Client: My target is a bacterial metal-dependent transcriptional regulator: MVENRLSSGLEDYLECIYNNIQNKGSVKAIDISRELNVSRASVTDALKRLASKGYISYERYGKINLLDTGIEKSQTVIEKHQILTTFFEKILKLSKKEATENACRIEHVITENAFTQLKRFLND

My starting binder is a nanobody: QLQLVESGGGLVQAGGSLRLSCTASGSSYLMGWFRQGPGKEREFVAVINLNSGATYYVDSVKGRFTISRDNAKNTLYLQMNSLKSEDTAVYYCAAFDKDSLDWKYWGKGTRVTVSS

How does it sit on the target?

Consultant: Every structure and binding effect here comes from a model's predictions, with nothing measured. Numbering runs sequentially along each chain, rather than by an antibody scheme.

In the binder's third variable loop, CDR3, Phe96 and Trp103 rest on target Tyr55 and Thr69. Leu101 lies along a target helix at Glu72, Lys73 and Thr76, and Asp102 forms a salt bridge to that lysine. From CDR1 and CDR2, Tyr29, Leu30 and Asn49 meet the start of the same helix. The framework contributes too, with Phe44 making a backbone hydrogen bond to target Ser52.

Client: What do Leu30Ile and Asp102Trp do together?

Consultant: They give a large predicted gain, and this mutant becomes the current lead. Leu30 touched target Asp68 and Thr69, whereas Ile30 touches only Thr69 here. Trp102 gives up the salt bridge and a hydrogen bond to target Tyr55, and lies against target Asn4 and Arg5. Binder Tyr29 gains packing on target Glu72, while binder Leu101 and Trp103 each lose a hydrogen bond. Better packing may outweigh the polar losses, but either mutation could be responsible.

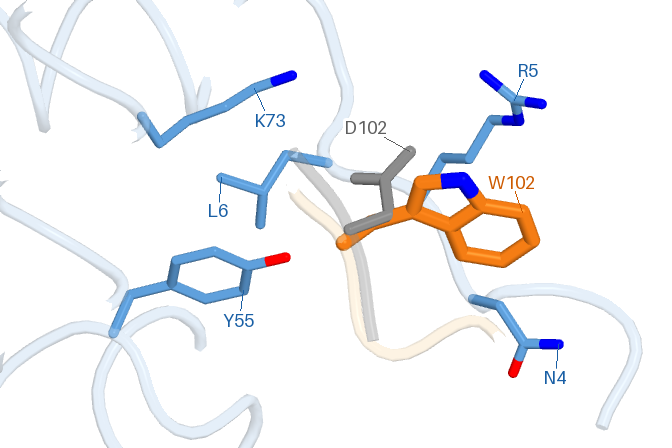
Asp102Trp is shown near target Asn4, Arg5, Tyr55 and Lys73, with the old side chain gray, the new one orange and the target's residues blue. Only one of the repeated predictions is pictured each time, with dashes for its possible hydrogen bonds; the description keeps to bonds found in a majority of the models.

Client: How about Phe96Lys with Leu101Asn, both in CDR3?

Consultant: This ranks far worse than the current lead. The mutant has no reliable placement, so its contacts are unknown. Phe96 covered target Tyr55 and Thr69, and Leu101 covered the helix face. Putting charged or polar groups in both places probably removes useful hydrophobic packing.

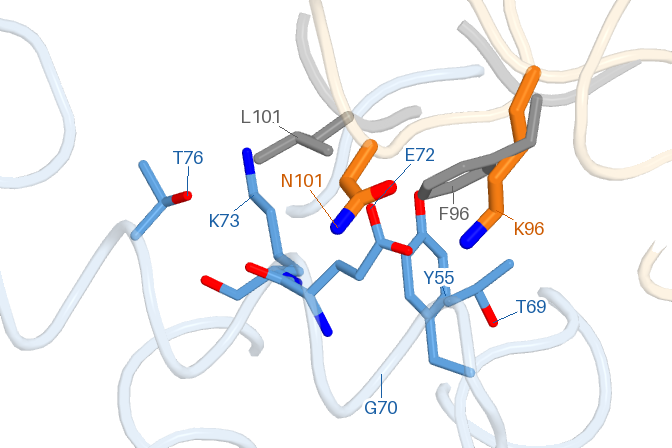
Leu101Asn and Phe96Lys are overlaid on the earlier design's pose, near target Tyr55, Thr69, Glu72, Lys73 and Thr76.

Client: And Asn49Lys with Trp102Arg?

Consultant: Predicted binding is weaker. Asn49 hydrogen-bonded to target Asp68, and the lysine merely rests against it, forming no salt bridge despite the opposite charge. Arg102 loses the tryptophan's contact with target Asn4 and brings a positive charge close to target Arg5. The lost bond, the repulsion or both could explain it.

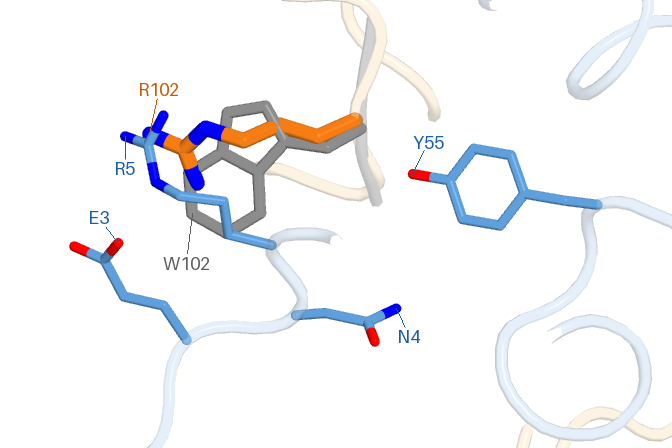
Trp102Arg is shown beside target Glu3, Asn4, Arg5 and Tyr55.

Client: What happens with Leu101Tyr plus the reversion Trp102Asp?

Consultant: The mutant is superior by the score and becomes the current lead, carrying Ile30, Tyr101 and Asp102. Tyr101 meets target Glu72, Lys73 and Thr76 as leucine did, though its broad ring may cover them better. Asp102 gives up target Asn4 but forms salt bridges with target Arg5 and Lys73. Binder Ser100 gains a backbone hydrogen bond to target Lys73, and Trp103 recovers its bond to the backbone of target Gly54. Tryptophan at 102 appears dispensable in this combination.

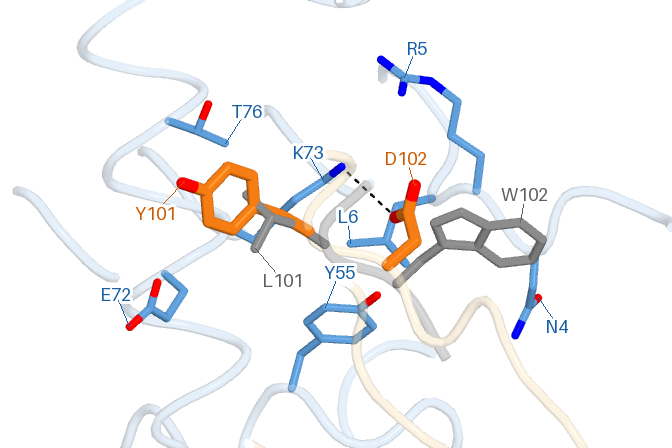
Leu101Tyr and Trp102Asp are shown with target Asn4, Arg5, Glu72, Lys73 and Thr76.

Client: What about Ile30Leu with Trp103Tyr?

Consultant: That is a predicted loss. Trp103 hydrogen-bonded to target Asn4 and the backbone of target Lys53 and Gly54. The smaller tyrosine loses those bonds and the contact with target Tyr55, touching only Gly54 and Thr69. Leu30 adds a contact with target Asp68. Nearby, binder Tyr101 gains contacts while Ser100 loses its hydrogen bond. Position 103 shows the more visible losses, but this pair alone cannot assign blame.

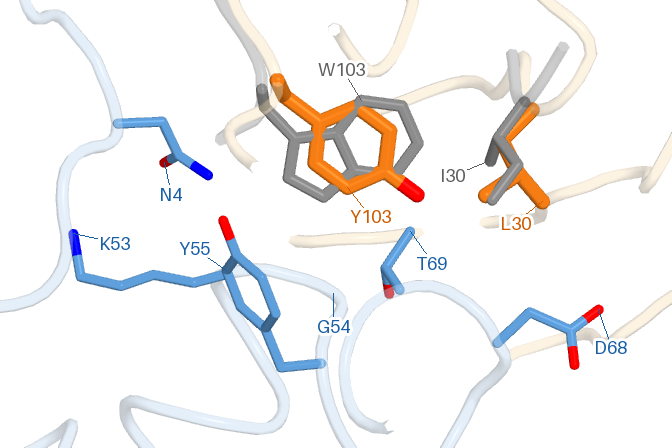
Trp103Tyr and Ile30Leu are shown with target Lys53, Gly54, Tyr55, Asp68 and Thr69.

Client: How do Ser52Gly and Tyr56Phe fare, in and just beyond the binder's CDR2?

Consultant: They are far inferior by the score, and the model settles on no clear binding mode. Binder Ser52 only grazed target Asp68, while Tyr56 lay against target Ser57 and Leu67. Glycine might loosen the loop, or the tyrosine hydroxyl might matter, but the old contacts don't explain so large a drop.

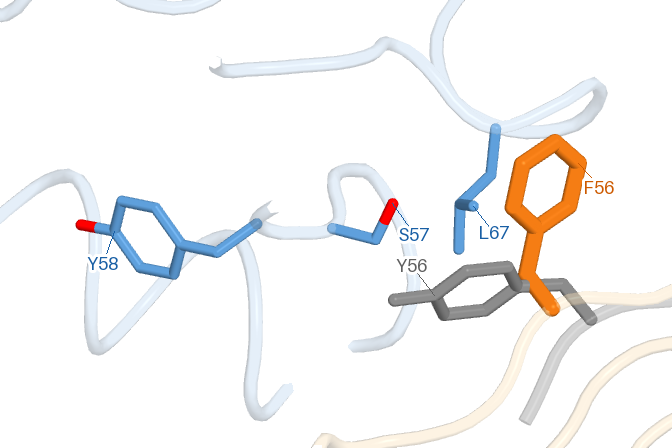
Tyr56Phe is shown near target Ser57, Tyr58 and Leu67.

Client: Back in CDR3, what of Lys98Trp with Tyr101Met?

Consultant: Predicted binding is much weaker, with no dependable pose. Lys98 had no lasting contact with the target, but a bulky tryptophan could disturb the loop's shape. Methionine replaces the flat ring on the target helix with a flexible chain, which may hold the loop less firmly.

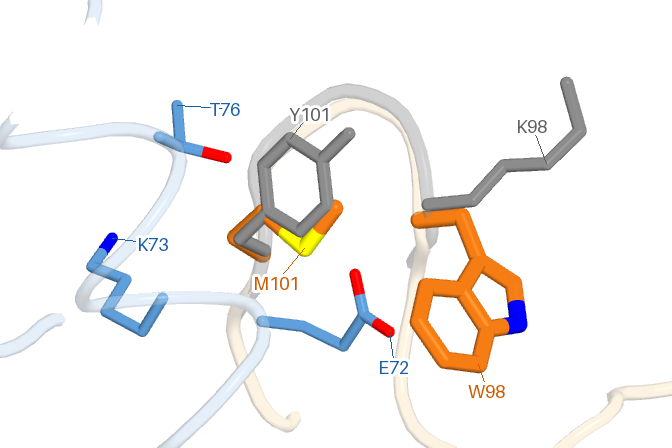
Tyr101Met and Lys98Trp are shown with target Glu72, Lys73 and Thr76.

Client: And Asn49Tyr with Tyr101His?

Consultant: This mutant ranks worse. Tyr49 touches target Asp68 and hydrogen-bonds to its backbone, replacing the asparagine's bond. His101 keeps the helix contacts and adds a hydrogen bond to target Thr76. Elsewhere, binder Phe44 leaves target Leu67 and Trp103 loses its bond to target Gly54. The new bonds may come at the cost of a poorer overall fit.

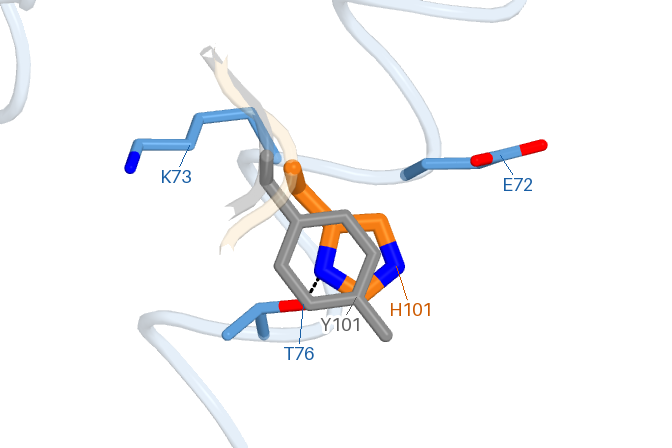
Tyr101His is shown beside target Glu72, Lys73 and Thr76.

Client: What does Tyr29Arg do alongside Tyr101Leu?

Consultant: The pair is predicted to destabilize the complex. Arg29 exchanges ring packing on target Glu72 for a salt bridge, and Leu101 touches the same helix residues as tyrosine. The contacts alone don't explain the loss. Possibly a salt bridge, which must compete with water, cannot repay the removal of these aromatic surfaces.

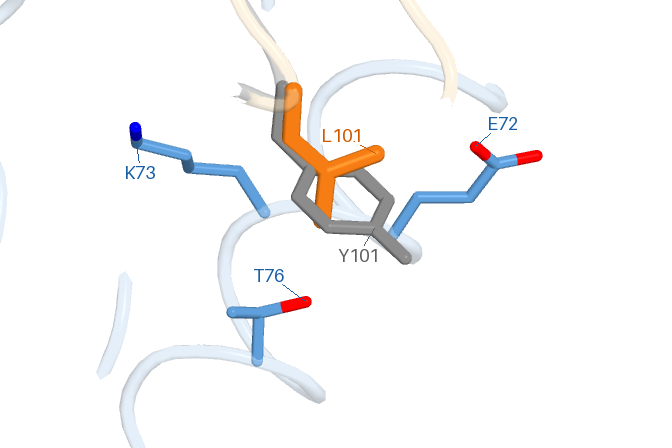
Tyr101Leu is shown with target Glu72, Lys73 and Thr76.

Client: Suppose Trp103Tyr comes with Lys104Gln?

Consultant: The ranking is about unchanged, and the current lead stays. Tyr103 keeps only the contact with target Thr69, and neither residue at binder position 104 steadily engages the target. So tyrosine can be tolerated despite losing the tryptophan's hydrogen bonds. That casts suspicion on Ile30Leu in the earlier pairing, unless Gln104 is compensating here.

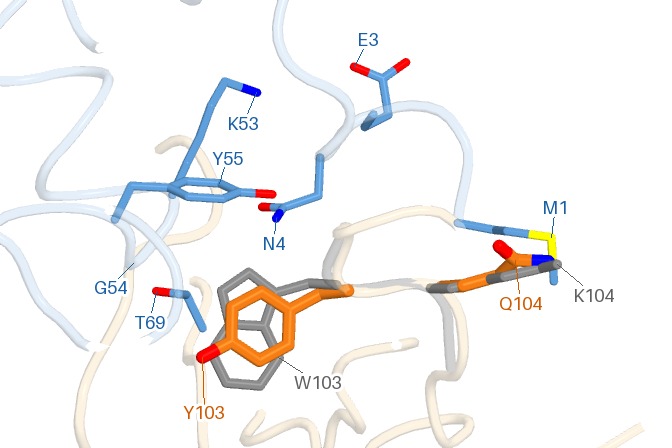
Trp103Tyr and Lys104Gln are shown near target Asn4, Lys53, Gly54, Tyr55 and Thr69.

Client: What about Phe96Gln, Tyr101Lys and Asp102Arg together?

Consultant: They bring a large predicted loss, and the binder cannot be placed with confidence. The rings that covered target Tyr55, Thr69 and the helix face are gone. Positive charges also go where the loop faced target Arg5 and Lys73, the aspartate's former salt-bridge partners. Lost packing and repulsion are both plausible causes.

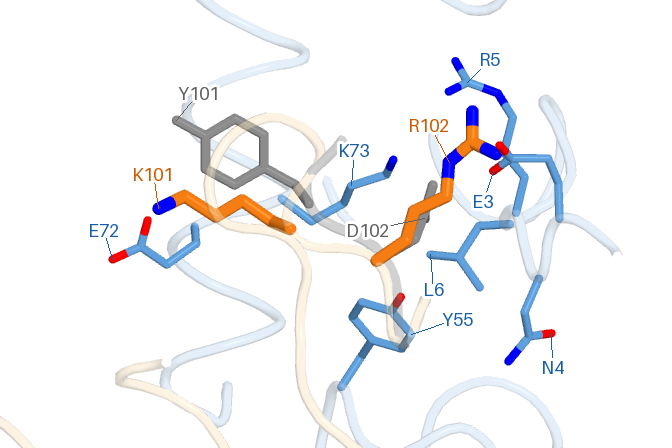
Asp102Arg and Tyr101Lys are overlaid on the earlier design's pose, near target Arg5, Tyr55, Glu72 and Lys73.

Client: And Tyr56Phe with Trp103Leu?

Consultant: That ranks far worse, leaving no trustworthy pose. Leucine has neither the tryptophan's broad face for target Tyr55 and Thr69 nor its side-chain hydrogen-bond donor. However, Tyr56Phe, which removes a hydroxyl from the ring beside target Ser57 and Leu67, also featured in an earlier large loss, so it remains a suspect.

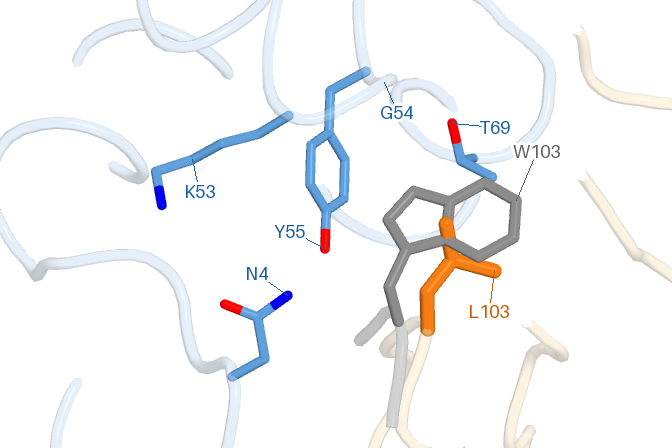
Trp103Leu is overlaid on the earlier design's pose, near target Asn4, Lys53, Gly54, Tyr55 and Thr69.

Client: How does Ile30Leu combine with Tyr101Met?

Consultant: Predicted binding is far weaker. Leu30 again adds target Asp68, and Met101 keeps the helix contacts while making a backbone hydrogen bond to target Lys73. Binder Ser100 loses its own bond to that lysine, and Tyr56 leaves target Ser57. These modest shifts hardly account for the drop, though each mutation has now appeared in separate losses, suggesting that side-chain shape matters here.

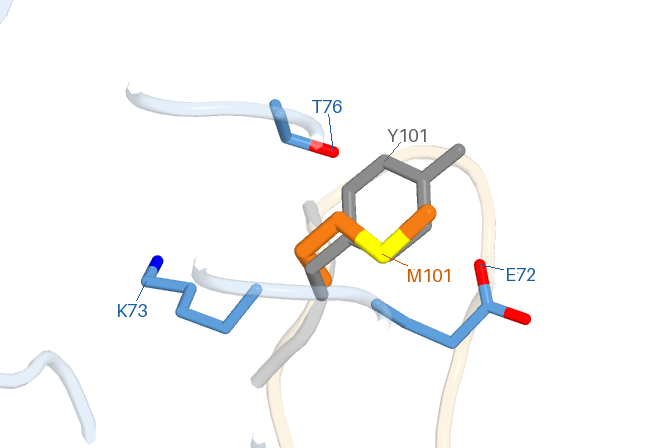
Tyr101Met is shown beside target Glu72, Lys73 and Thr76.

Client: What about Ser28Ala in CDR1, with Asp102Gln?

Consultant: The mutant is roughly level by the score and is not carried forward. Binder position 28 stays largely clear of the target either way. Gln102 still lies against target Arg5 but loses the salt bridges to it and to target Lys73. Those bridges may therefore add little predicted stability.

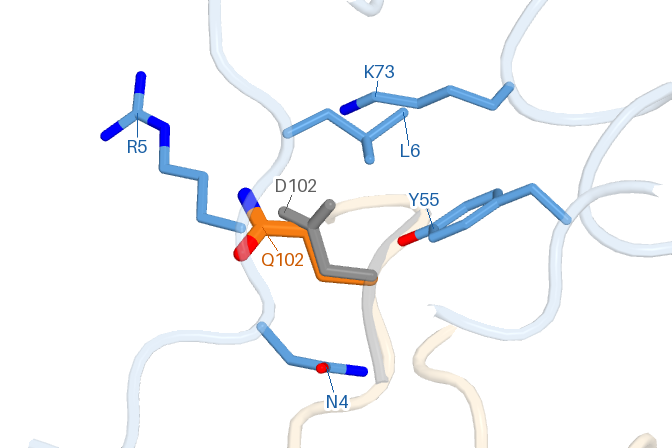
Asp102Gln is shown with target Asn4, Arg5, Tyr55 and Lys73.

Client: How does Trp103Gln fare with Lys104Arg?

Consultant: It is far inferior by the score, and no convincing placement emerges. Lys104 had no persistent target partner, whereas Trp103 covered target Tyr55 and Thr69 and bonded to the neighbouring backbone. Glutamine can donate hydrogen bonds but offers little flat surface. Since tyrosine can be tolerated without those bonds, losing the aromatic ring is the likelier cause, though the arginine may contribute.

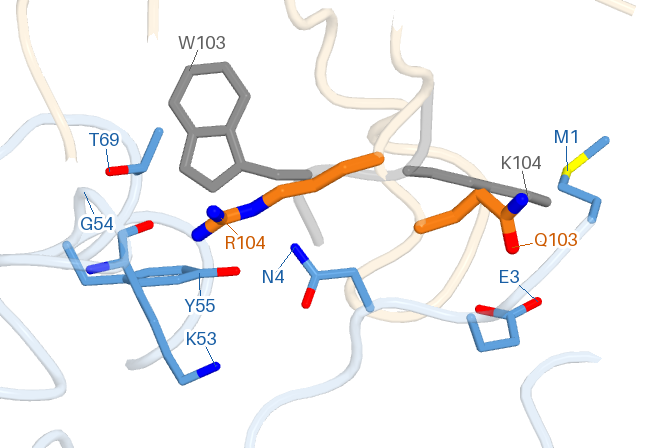
Trp103Gln and Lys104Arg are overlaid on the earlier design's pose, near target Asn4, Lys53, Gly54, Tyr55 and Thr69.

Client: And Tyr29His, Ala54Lys and Asp99Asn, one in each CDR?

Consultant: They are predicted to stabilize the complex, and all three are kept. His29 preserves the tyrosine's packing on target Glu72 and adds a hydrogen bond. Binder Ala54 only brushed target Asp68, whereas the longer, positive lysine forms a salt bridge with it. Position 99 scarcely reaches target Glu112 before or after. Better pairing with the helix's acidic residues is a likely reason, though no mutation is isolated.

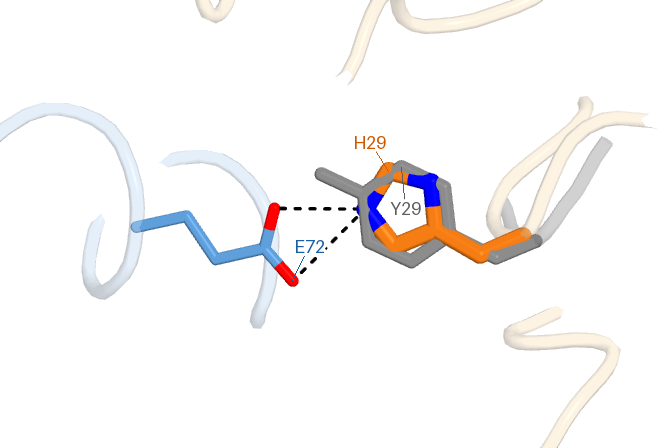
Tyr29His is shown beside target Glu72.

Client: Which design comes out best?

Consultant: That mutant is the best overall: QLQLVESGGGLVQAGGSLRLSCTASGSSHIMGWFRQGPGKEREFVAVINLNSGKTYYVDSVKGRFTISRDNAKNTLYLQMNSLKSEDTAVYYCAAFDKNSYDWKYWGKGTRVTVSS

It differs from the start by Tyr29His, Leu30Ile, Ala54Lys, Asp99Asn and Leu101Tyr, and ranks far better. Its interface is confidently predicted, although whether it really binds is unknown.

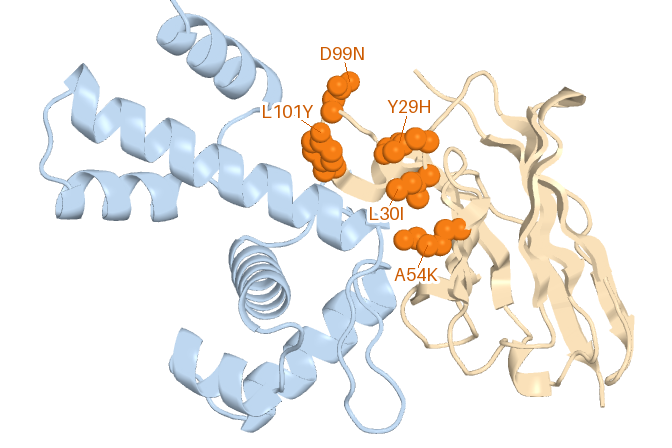
The whole final complex is shown with the target pale blue, the binder pale orange and the side chains that differ from the start as orange spheres.

Client: So what does this target want from a binder?

Consultant: The predictions favor an aromatic core in CDR3, with Phe96 and Trp103 over target Tyr55 and Thr69, and Tyr101 along target Glu72, Lys73 and Thr76. Around it, they favor isoleucine at binder position 30 and polar partners for the helix's acidic residues: His29 for target Glu72, and Asn49 and Lys54 for target Asp68. Binder Phe44 and Tyr56 extend the packing to target Leu67. Binder position 102 is more permissive, with aspartate, glutamine and tryptophan all appearing in well-ranked mutants.

They disfavor mutants that strip the rings from binder positions 96, 101 or 103, put arginine at 102 beside target Arg5, or replace binder Asn49 or Tyr56. Because mutations always come in groups, each of these preferences is an inference. Overall, the predictions favor adding polar contacts at the rim while leaving the aromatic core intact.